# Fitting a minibinder to a helical face of a phage terminase

How does a small protein grip a surface where oily and charged groups lie side by side? It has to cover the hydrocarbon without leaving polar groups cut off from water and short of a partner. Our target, the putative terminase endonuclease subunit of a bacteriophage from Enterobacteriaceae, poses this problem across a patch of helices and loops.

The target sequence is: MPTPMQRQRARQMDEHRAALMTRTDGSAISTESQHIKLLALDNDIRQLHNMELLSDKLEFKRNTLLPRWLPHAQAYLEGERVYQNPILVYCIIWLFDTGQFEMALRWADIAIEQGQKTPENFKSELPTFVAHFILEWAETEAERGNSIAPYFQQVFEKNP

We begin with this 64-residue, three-helix binder: NIFEEFREELKKQPLPSAEVLFNVLQYLEKAYRSGKSKKDEIRSLLIRLIKFLDRYIEIEEEQQ

A model of the two together, with the target as the first chain:
Amino acid sequence: MPTPMQRQRARQMDEHRAALMTRTDGSAISTESQHIKLLALDNDIRQLHNMELLSDKLEFKRNTLLPRWLPHAQAYLEGERVYQNPILVYCIIWLFDTGQFEMALRWADIAIEQGQKTPENFKSELPTFVAHFILEWAETEAERGNSIAPYFQQVFEKNP
Amino acid sequence: NIFEEFREELKKQPLPSAEVLFNVLQYLEKAYRSGKSKKDEIRSLLIRLIKFLDRYIEIEEEQQ
């Protein structure tokens, strides 16, 4: 005969299971879940902003932010719904910042086609940001005496 | 069309990194056609791209 505590746990599991089924119904679950994720994202952005050293920021992006948020961005990209998704856009930016250009460019092309907006604090639209980043990267690598051609041959396909 | 003229000029350059420059130009064209980007910002980046082209040629010649 289950105890009161066992009955409460069983109800909680049933309620959790029902919430998952409601989430498959779509828009209401998606909106609520996205709102919660965006609050967590804002907290992470604030923590990043409070760092003073570029090396600390890069380490945080590489070791904490990208592992935390890439699964969410990837789930969005694998879905069929298109909506404004700051998680995707921040991940693209951090992929560029941490030198993961192949994934960054692939995701940027998708995000641009979707009309994804940059965060409110950014002054450029996404295509302008990408153009600026690539050019600045190329300028930096050329000043160091490095060839930039091999990186782009691995990442970019020629589009007629 | 200024983007097509620039693209044709880039094709004349004997640069191993022409694909990089084409990609920059492609993104700037997308920004321009969106109608949402500031045209002065796009113009500034185009000027900067031209300056990079000149410097890159100089660097390649010095490494010969």

However plausible they look, the structures and binding effects here are all computed, and none is measured. Each variant is built on the current lead, the best design so far, and compared with it. Residues numbered up to 64 in this discussion are the binder's, and higher numbers are the target's.

## The first helix and its flanking loops

We start with K12G, in helix 1, and predicted affinity is lower. Lys12 has no lasting contact with the target, yet the variant cannot be placed reliably. Glycine may destabilize the helix, though the contacts offer no explanation. We keep the starting design.

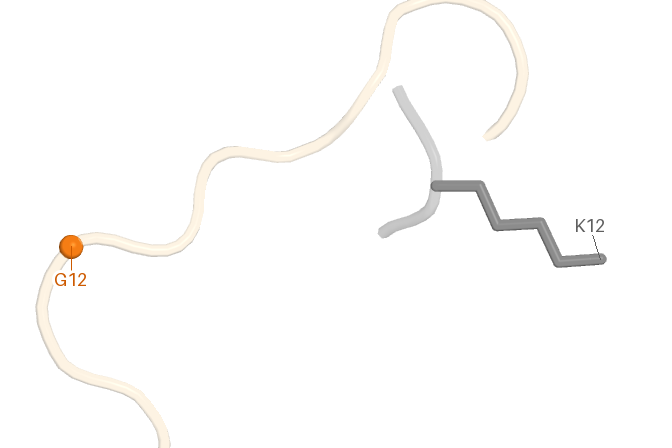
K12G is laid onto the earlier pose, old side chain gray and new orange, with no target residue (blue in close-ups) near enough to draw. These views use one predicted model apiece and draw its polar contacts as dashes; some don't hold up in repeat predictions, and the text doesn't count them.

S17N, in the loop before helix 2, is predicted to improve binding. Ser17 rests against target Ile148, whereas Asn17 meets Ala149. The longer amide may fit this target loop better, although no new hydrogen bond appears. This becomes the current lead.

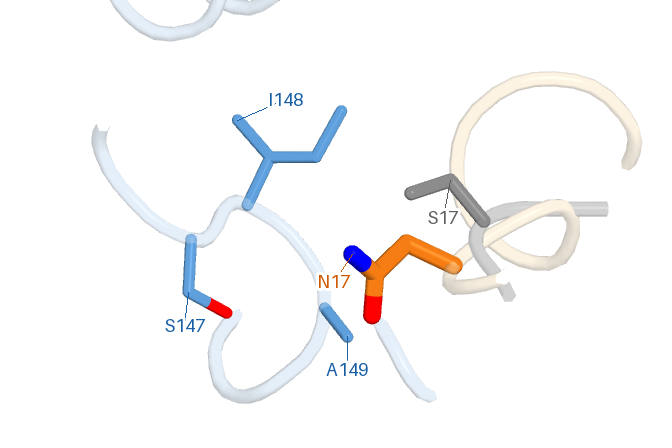
S17N is shown with target Ser147, Ile148 and Ala149.

N1S leaves predicted affinity essentially unchanged. Neither side chain at the binder's amino terminus engages the target steadily, and Asn1 stays.

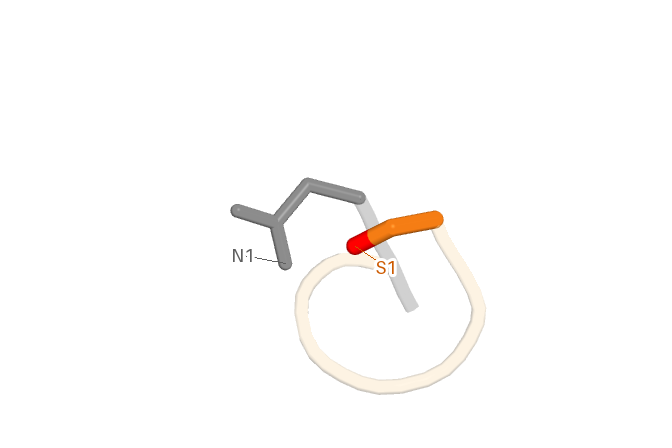
N1S is shown with no target residue in drawing range.

## Along the second and third helices

With E19K/N23I/Y56F, predicted affinity is higher. In helix 2, Glu19 lay against target Phe156, while Lys19 only grazes Glu157. Ile23 gives up asparagine's hydrogen bond to the Phe152 backbone but still touches that residue, plausibly a good match for a nonpolar side chain. Position 56, in helix 3, has no stable contact before or after. We cannot divide the credit, and all three mutations go forward.

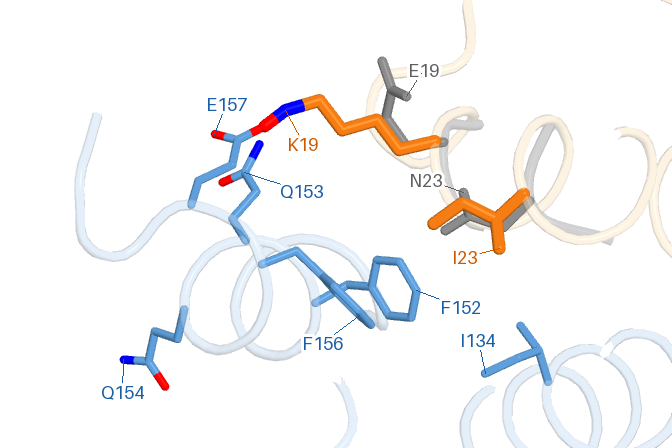
N23I and E19K appear with target residues including Phe152, Phe156 and Glu157.

K19H/R48L/R55N is predicted to impair binding. His19 gains contact with target Gln153 and Phe156. In helix 3, however, Arg48 loses its hydrogen bond to His132 and its salt bridge to Glu139, and Arg55 its bridge to Glu143. Those losses probably outweigh the gain, and the current lead stands.

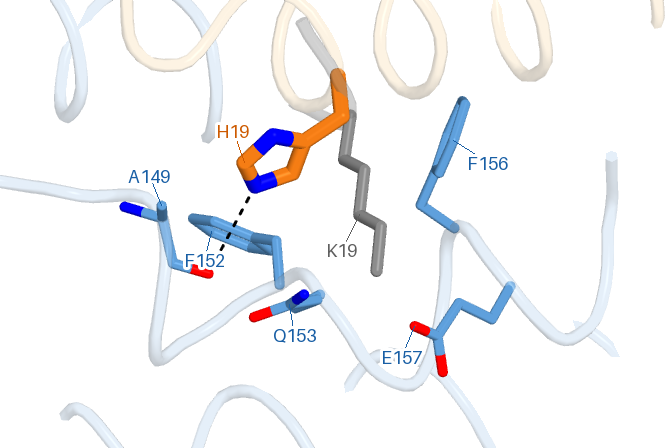
K19H appears with target residues including Gln153, Phe156 and Glu157.

For V24W/Y27M/F52K, predicted affinity is far lower, and no dependable pose emerges. In the current lead, helix 2 sets Val24 against target Ala131, Ile134 and Leu135, and Tyr27 among Leu105, Ile112, Pro127, Val130 and Ala131, with a hydrogen bond to Asp109. Phe52, in helix 3, covers Leu135, Ala138, Glu139 and Ala142. Crowding, a missing ring or a buried charge could each be responsible.

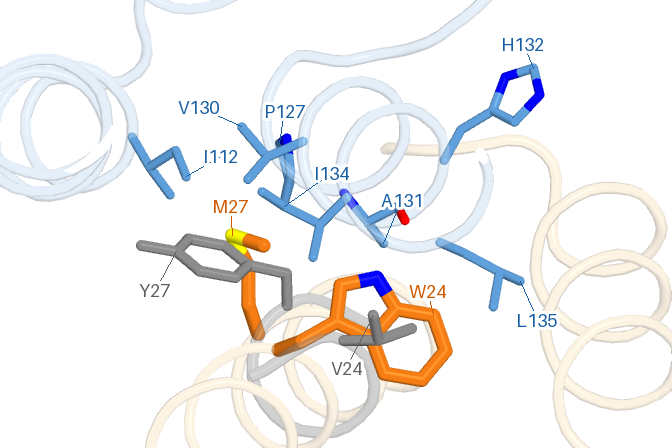
Y27M and V24W are laid onto the earlier pose near target Ile112, Pro127, Ala131 and Leu135.

F52L/D54E/R55K, all in helix 3, gives higher predicted affinity. Leu52 retains target Leu135, Ala138 and Glu139 but releases Ala142. Lys55 now leans on that alanine, replacing arginine's salt bridge to Glu143, while position 54 stays out of contact. The binder shifts, and its Ser34 and Ser37 gain hydrogen bonds to Glu125. This reseating may explain the result, though no mutation is isolated. All three enter the current lead.

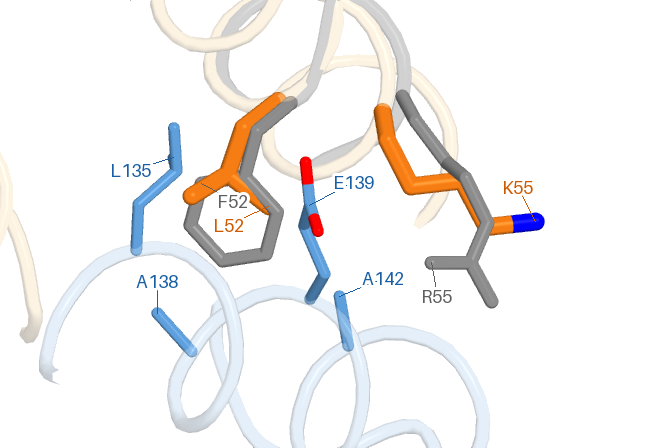
F52L and R55K are shown in the new pose, old binder overlaid, with target Leu135, Ala138, Glu139 and Ala142.

R48H, also in helix 3, lowers predicted affinity. Both side chains touch target Leu135, but the salt bridge to Glu139 becomes a hydrogen bond. Histidine is shorter and mostly neutral, so this suggests a need for reach and positive charge, consistent with the earlier variant containing R48L. Arg48 stays.

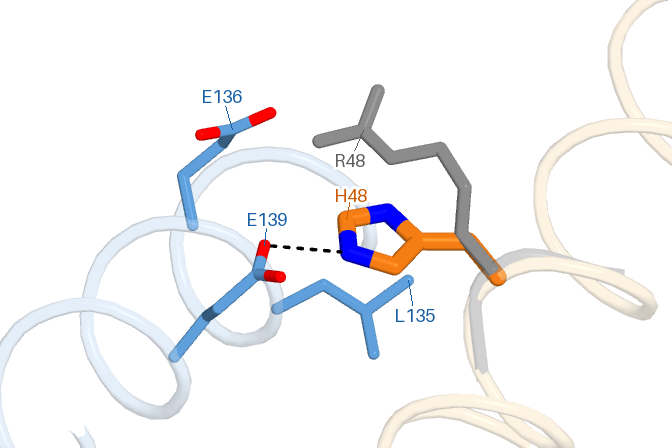
R48H is shown in the new pose with target Leu135, Glu136 and Glu139.

K30Y/L45Y/I50R makes little difference to predicted binding. In helix 2, Tyr30 trades lysine's salt bridge to target Asp109 for contact with Ile112 and Pro127. In helix 3, Tyr45 keeps leucine's partners, reaches Thr128 and hydrogen-bonds to His132, while position 50 remains unengaged. Elsewhere, binder Glu41 loses its hydrogen bond to Ser124. Gains and losses may cancel, and nothing is adopted.

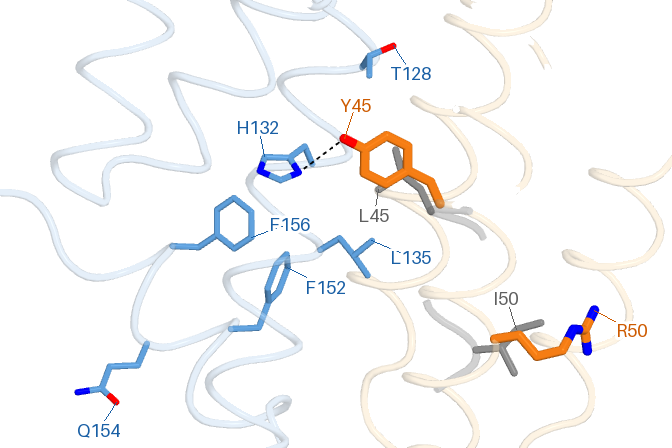
L45Y and I50R appear with target residues including Thr128, His132 and Leu135.

## The middle of the second helix

Y27W is predicted to impair binding. Tryptophan preserves the hydrogen bond to target Asp109 and reaches Ala108 and Ile134, but leaves Pro127 and Ala131. The pose moves, separating binder Leu28 from Ala131 and binder Ala31 from Thr128. The larger ring seems to fit at its neighbors' expense, so we keep tyrosine.

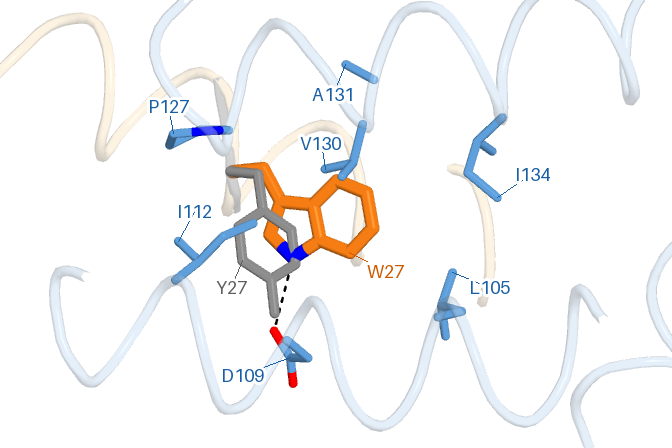
Y27W is shown in the new pose among target residues including Leu105, Asp109, Ile112 and Ile134.

With V24M, predicted affinity is lower. Methionine retains target Ile134 and Leu135 but loses Ala131, as does binder Tyr27, and the bridge from Lys30 to Asp109 breaks. Both side chains are hydrophobic, so valine's compact shape probably matters. Val24 remains.

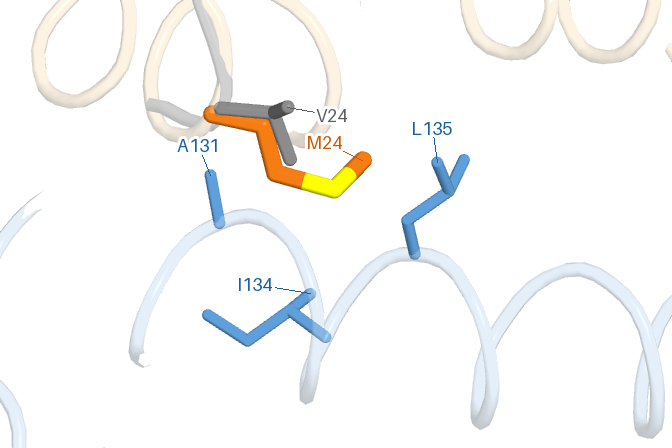
V24M is shown in the new pose with target Ala131, Ile134 and Leu135.

## The margins and the central face

E9L, in helix 1, leaves predicted affinity about where it was. Neither glutamate nor leucine holds a contact with the target, so the added hydrocarbon apparently has nothing to cover. We keep Glu9.

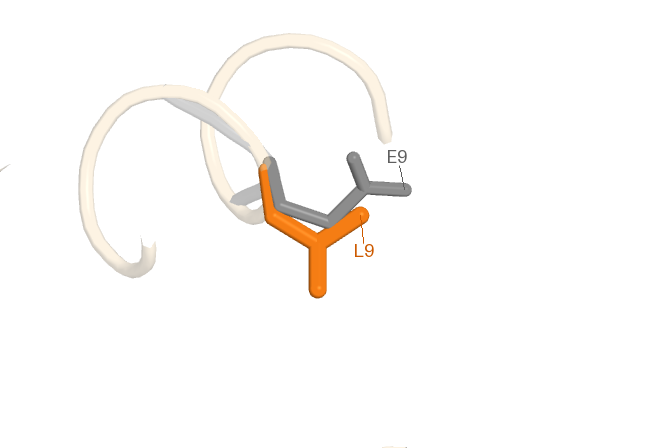
E9L is shown in the new pose, with no target residue near enough to draw.

I2H/F56H/I57V is predicted to impair binding severely. In the current lead, Phe56 of helix 3 now rests on target Ala142, whereas His56 meets Ile148. Positions 2 and 57, in helices 1 and 3, make no steady target contact. All three mutations reduce hydrophobic bulk, so the binder's own packing might suffer along with the interface.

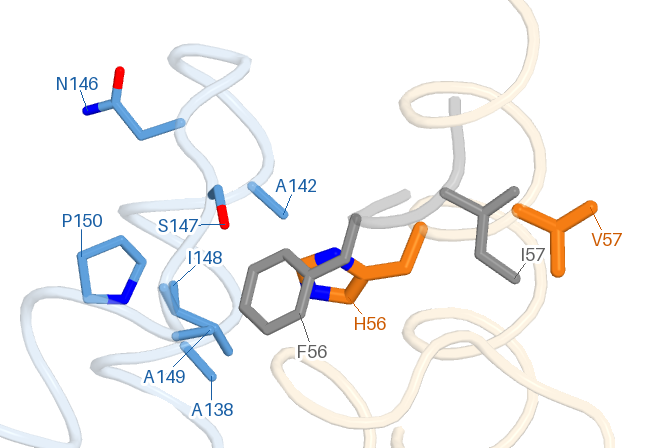
F56H and I57V appear with target residues including Ala142, Asn146 and Ile148.

For A31S/L52A/E60D, predicted affinity holds roughly level. In helix 2, Ser31 replaces alanine's packing against target Pro127 and Thr128 with hydrogen bonding to Thr128. In helix 3, Ala52 merely brushes Leu135 and Glu139, and position 60 stays unengaged. Either the polar gain offsets the lost packing, or both positions are tolerant. The current lead is retained.

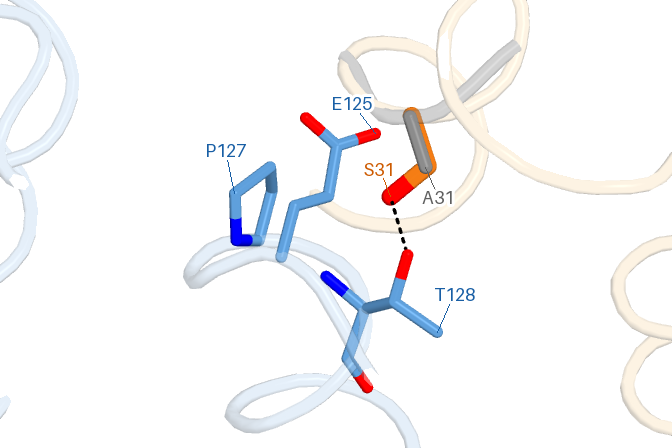
A31S is shown in the new pose with target Glu125, Pro127 and Thr128.

Y27W/S37Y/I47W gives much lower predicted affinity, with no trustworthy pose to inspect. The Tyr27 replacement is already unfavorable alone. Here we also remove Ser37, a loop residue that hydrogen-bonds to target Glu125 and Thr128, and enlarge Ile47, a helix 3 residue without a steady target partner. The extra bulk may compound the damage.

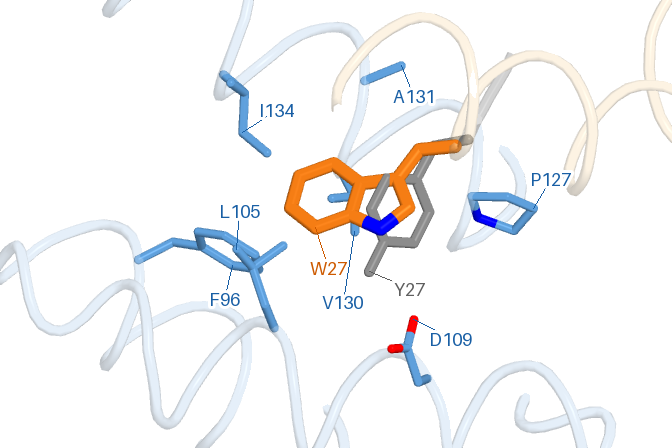
Y27W is laid onto the earlier pose near target residues including Phe96, Leu105 and Asp109.

F56Q, late in helix 3, is predicted to impair binding. Glutamine leaves target Ala142, touches Ile148 and hydrogen-bonds to the backbone of Asn146 and Ile148. Why is that not enough? Such bonds replace bonds to water, so they may repay less than a nonpolar ring provides. Phe56 stays.

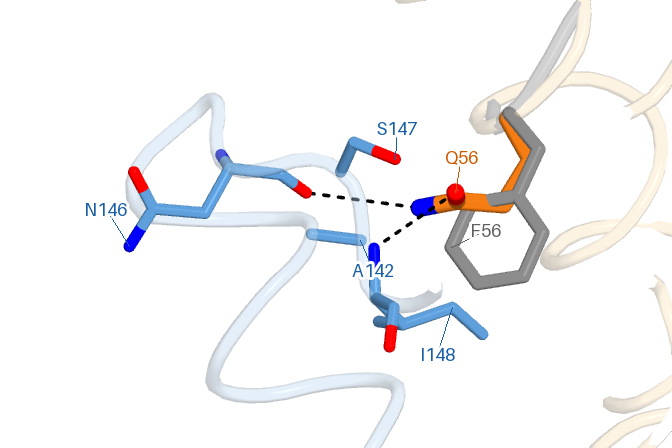
F56Q is shown in the new pose with target Ala142, Asn146, Ser147 and Ile148.

With Y27I/E41K/E60Q, predicted affinity falls sharply. Of tyrosine's target partners, Ile27 keeps only Pro127, losing the Asp109 hydrogen bond as the binder shifts. In helix 3, Lys41 maintains glutamate's contacts with Ser124 and Thr128, and position 60 still has none. Losing tyrosine is a likely contributor, but we cannot separate it from the charge changes.

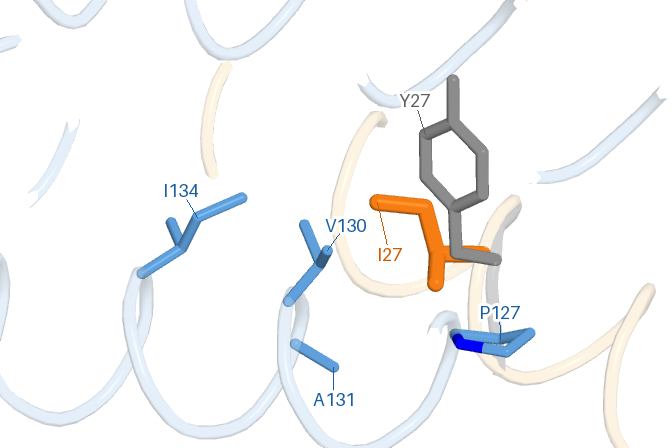
Y27I is shown in the new pose with target Pro127, Val130, Ala131 and Ile134.

L28K/K30G/E54I lowers predicted affinity. In helix 2, Lys28 exchanges leucine's contact with target Ala131 for a hydrogen bond to His132, and Gly30 forfeits the Asp109 salt bridge. Position 54 remains out of contact. The pose shifts, and binder Val24 and Ala31 lose packing. A charge on the nonpolar face and a more flexible helix could both contribute.

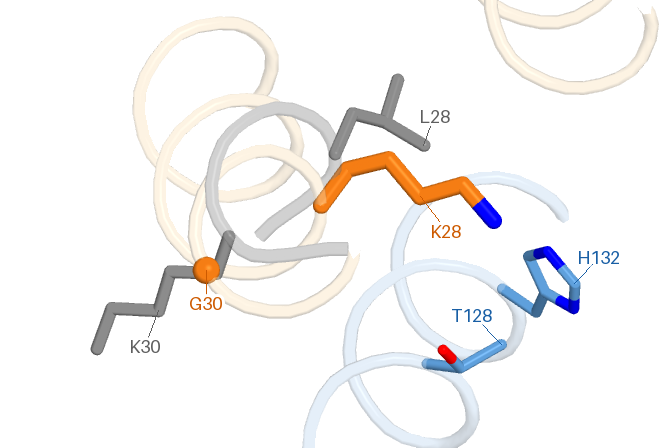
L28K and K30G are shown in the new pose with target Thr128 and His132.

For P16Y/F56H/I57V, predicted affinity is far lower. In the loop before helix 2, Pro16 only skims target Ala149, while Tyr16 settles against Ala149 and Gln153. His56, however, loses Ala142, and position 57 still has no partner. Both variants containing F56H/I57V fare badly, which casts suspicion on that pair without isolating either mutation.

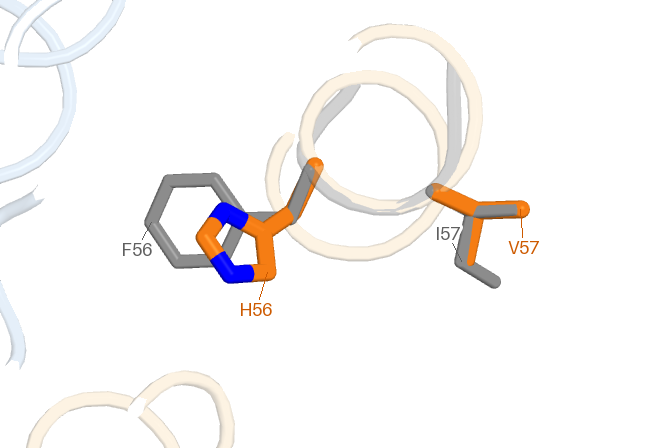
F56H and I57V are shown in the new pose, with no target residue near enough to draw.

## The whole interface

The best design overall is S17N/E19K/N23I/F52L/D54E/R55K/Y56F. Its predicted affinity is far higher than the starting design's, and its interface is modelled with confidence.

Its sequence is: NIFEEFREELKKQPLPNAKVLFIVLQYLEKAYRSGKSKKDEIRSLLIRLIKLLEKFIEIEEEQQ

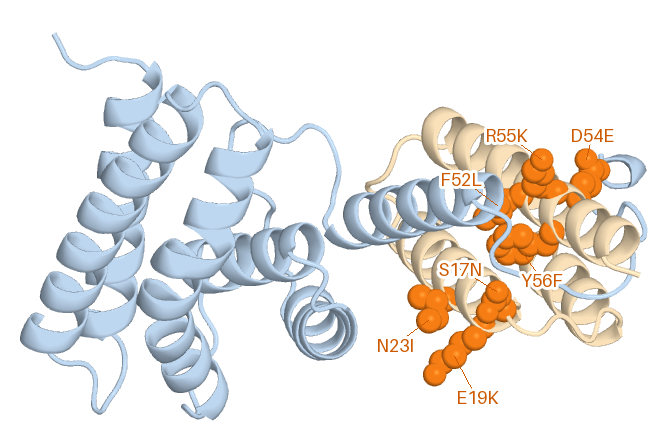
The final complex shows the target in pale blue and the binder in pale orange, with side chains that differ from the start as orange spheres.

So what does this target want? On binder helix 2, the predictions favor Tyr27, whose ring fits among nonpolar target residues while its hydroxyl can satisfy Asp109. Around it they favor compact Val24 against Ala131, Ile134 and Leu135, probably supported by nonpolar Leu28 and a small residue at 31.

On helix 3, they favor the long, positive Arg48 opposite target Glu139, and hydrophobic Phe56 by Ala142, where Lys55 and Ile59 also lie. Leu45 and Leu52 cover Leu135, though both tolerate some change in combination with other mutations. At the edges, Asn17 is preferred to serine, and Ser34, Ser37 and Glu41 supply hydrogen bonds around target Ser124, Glu125 and Thr128.

The predictions argue against extra bulk at 24 or 27, losing the charge at 48, polar replacements at 56, and probably glycine within the helices. Above all, they favor side chains that let the whole face sit well, since a new contact can cost more elsewhere than it gains.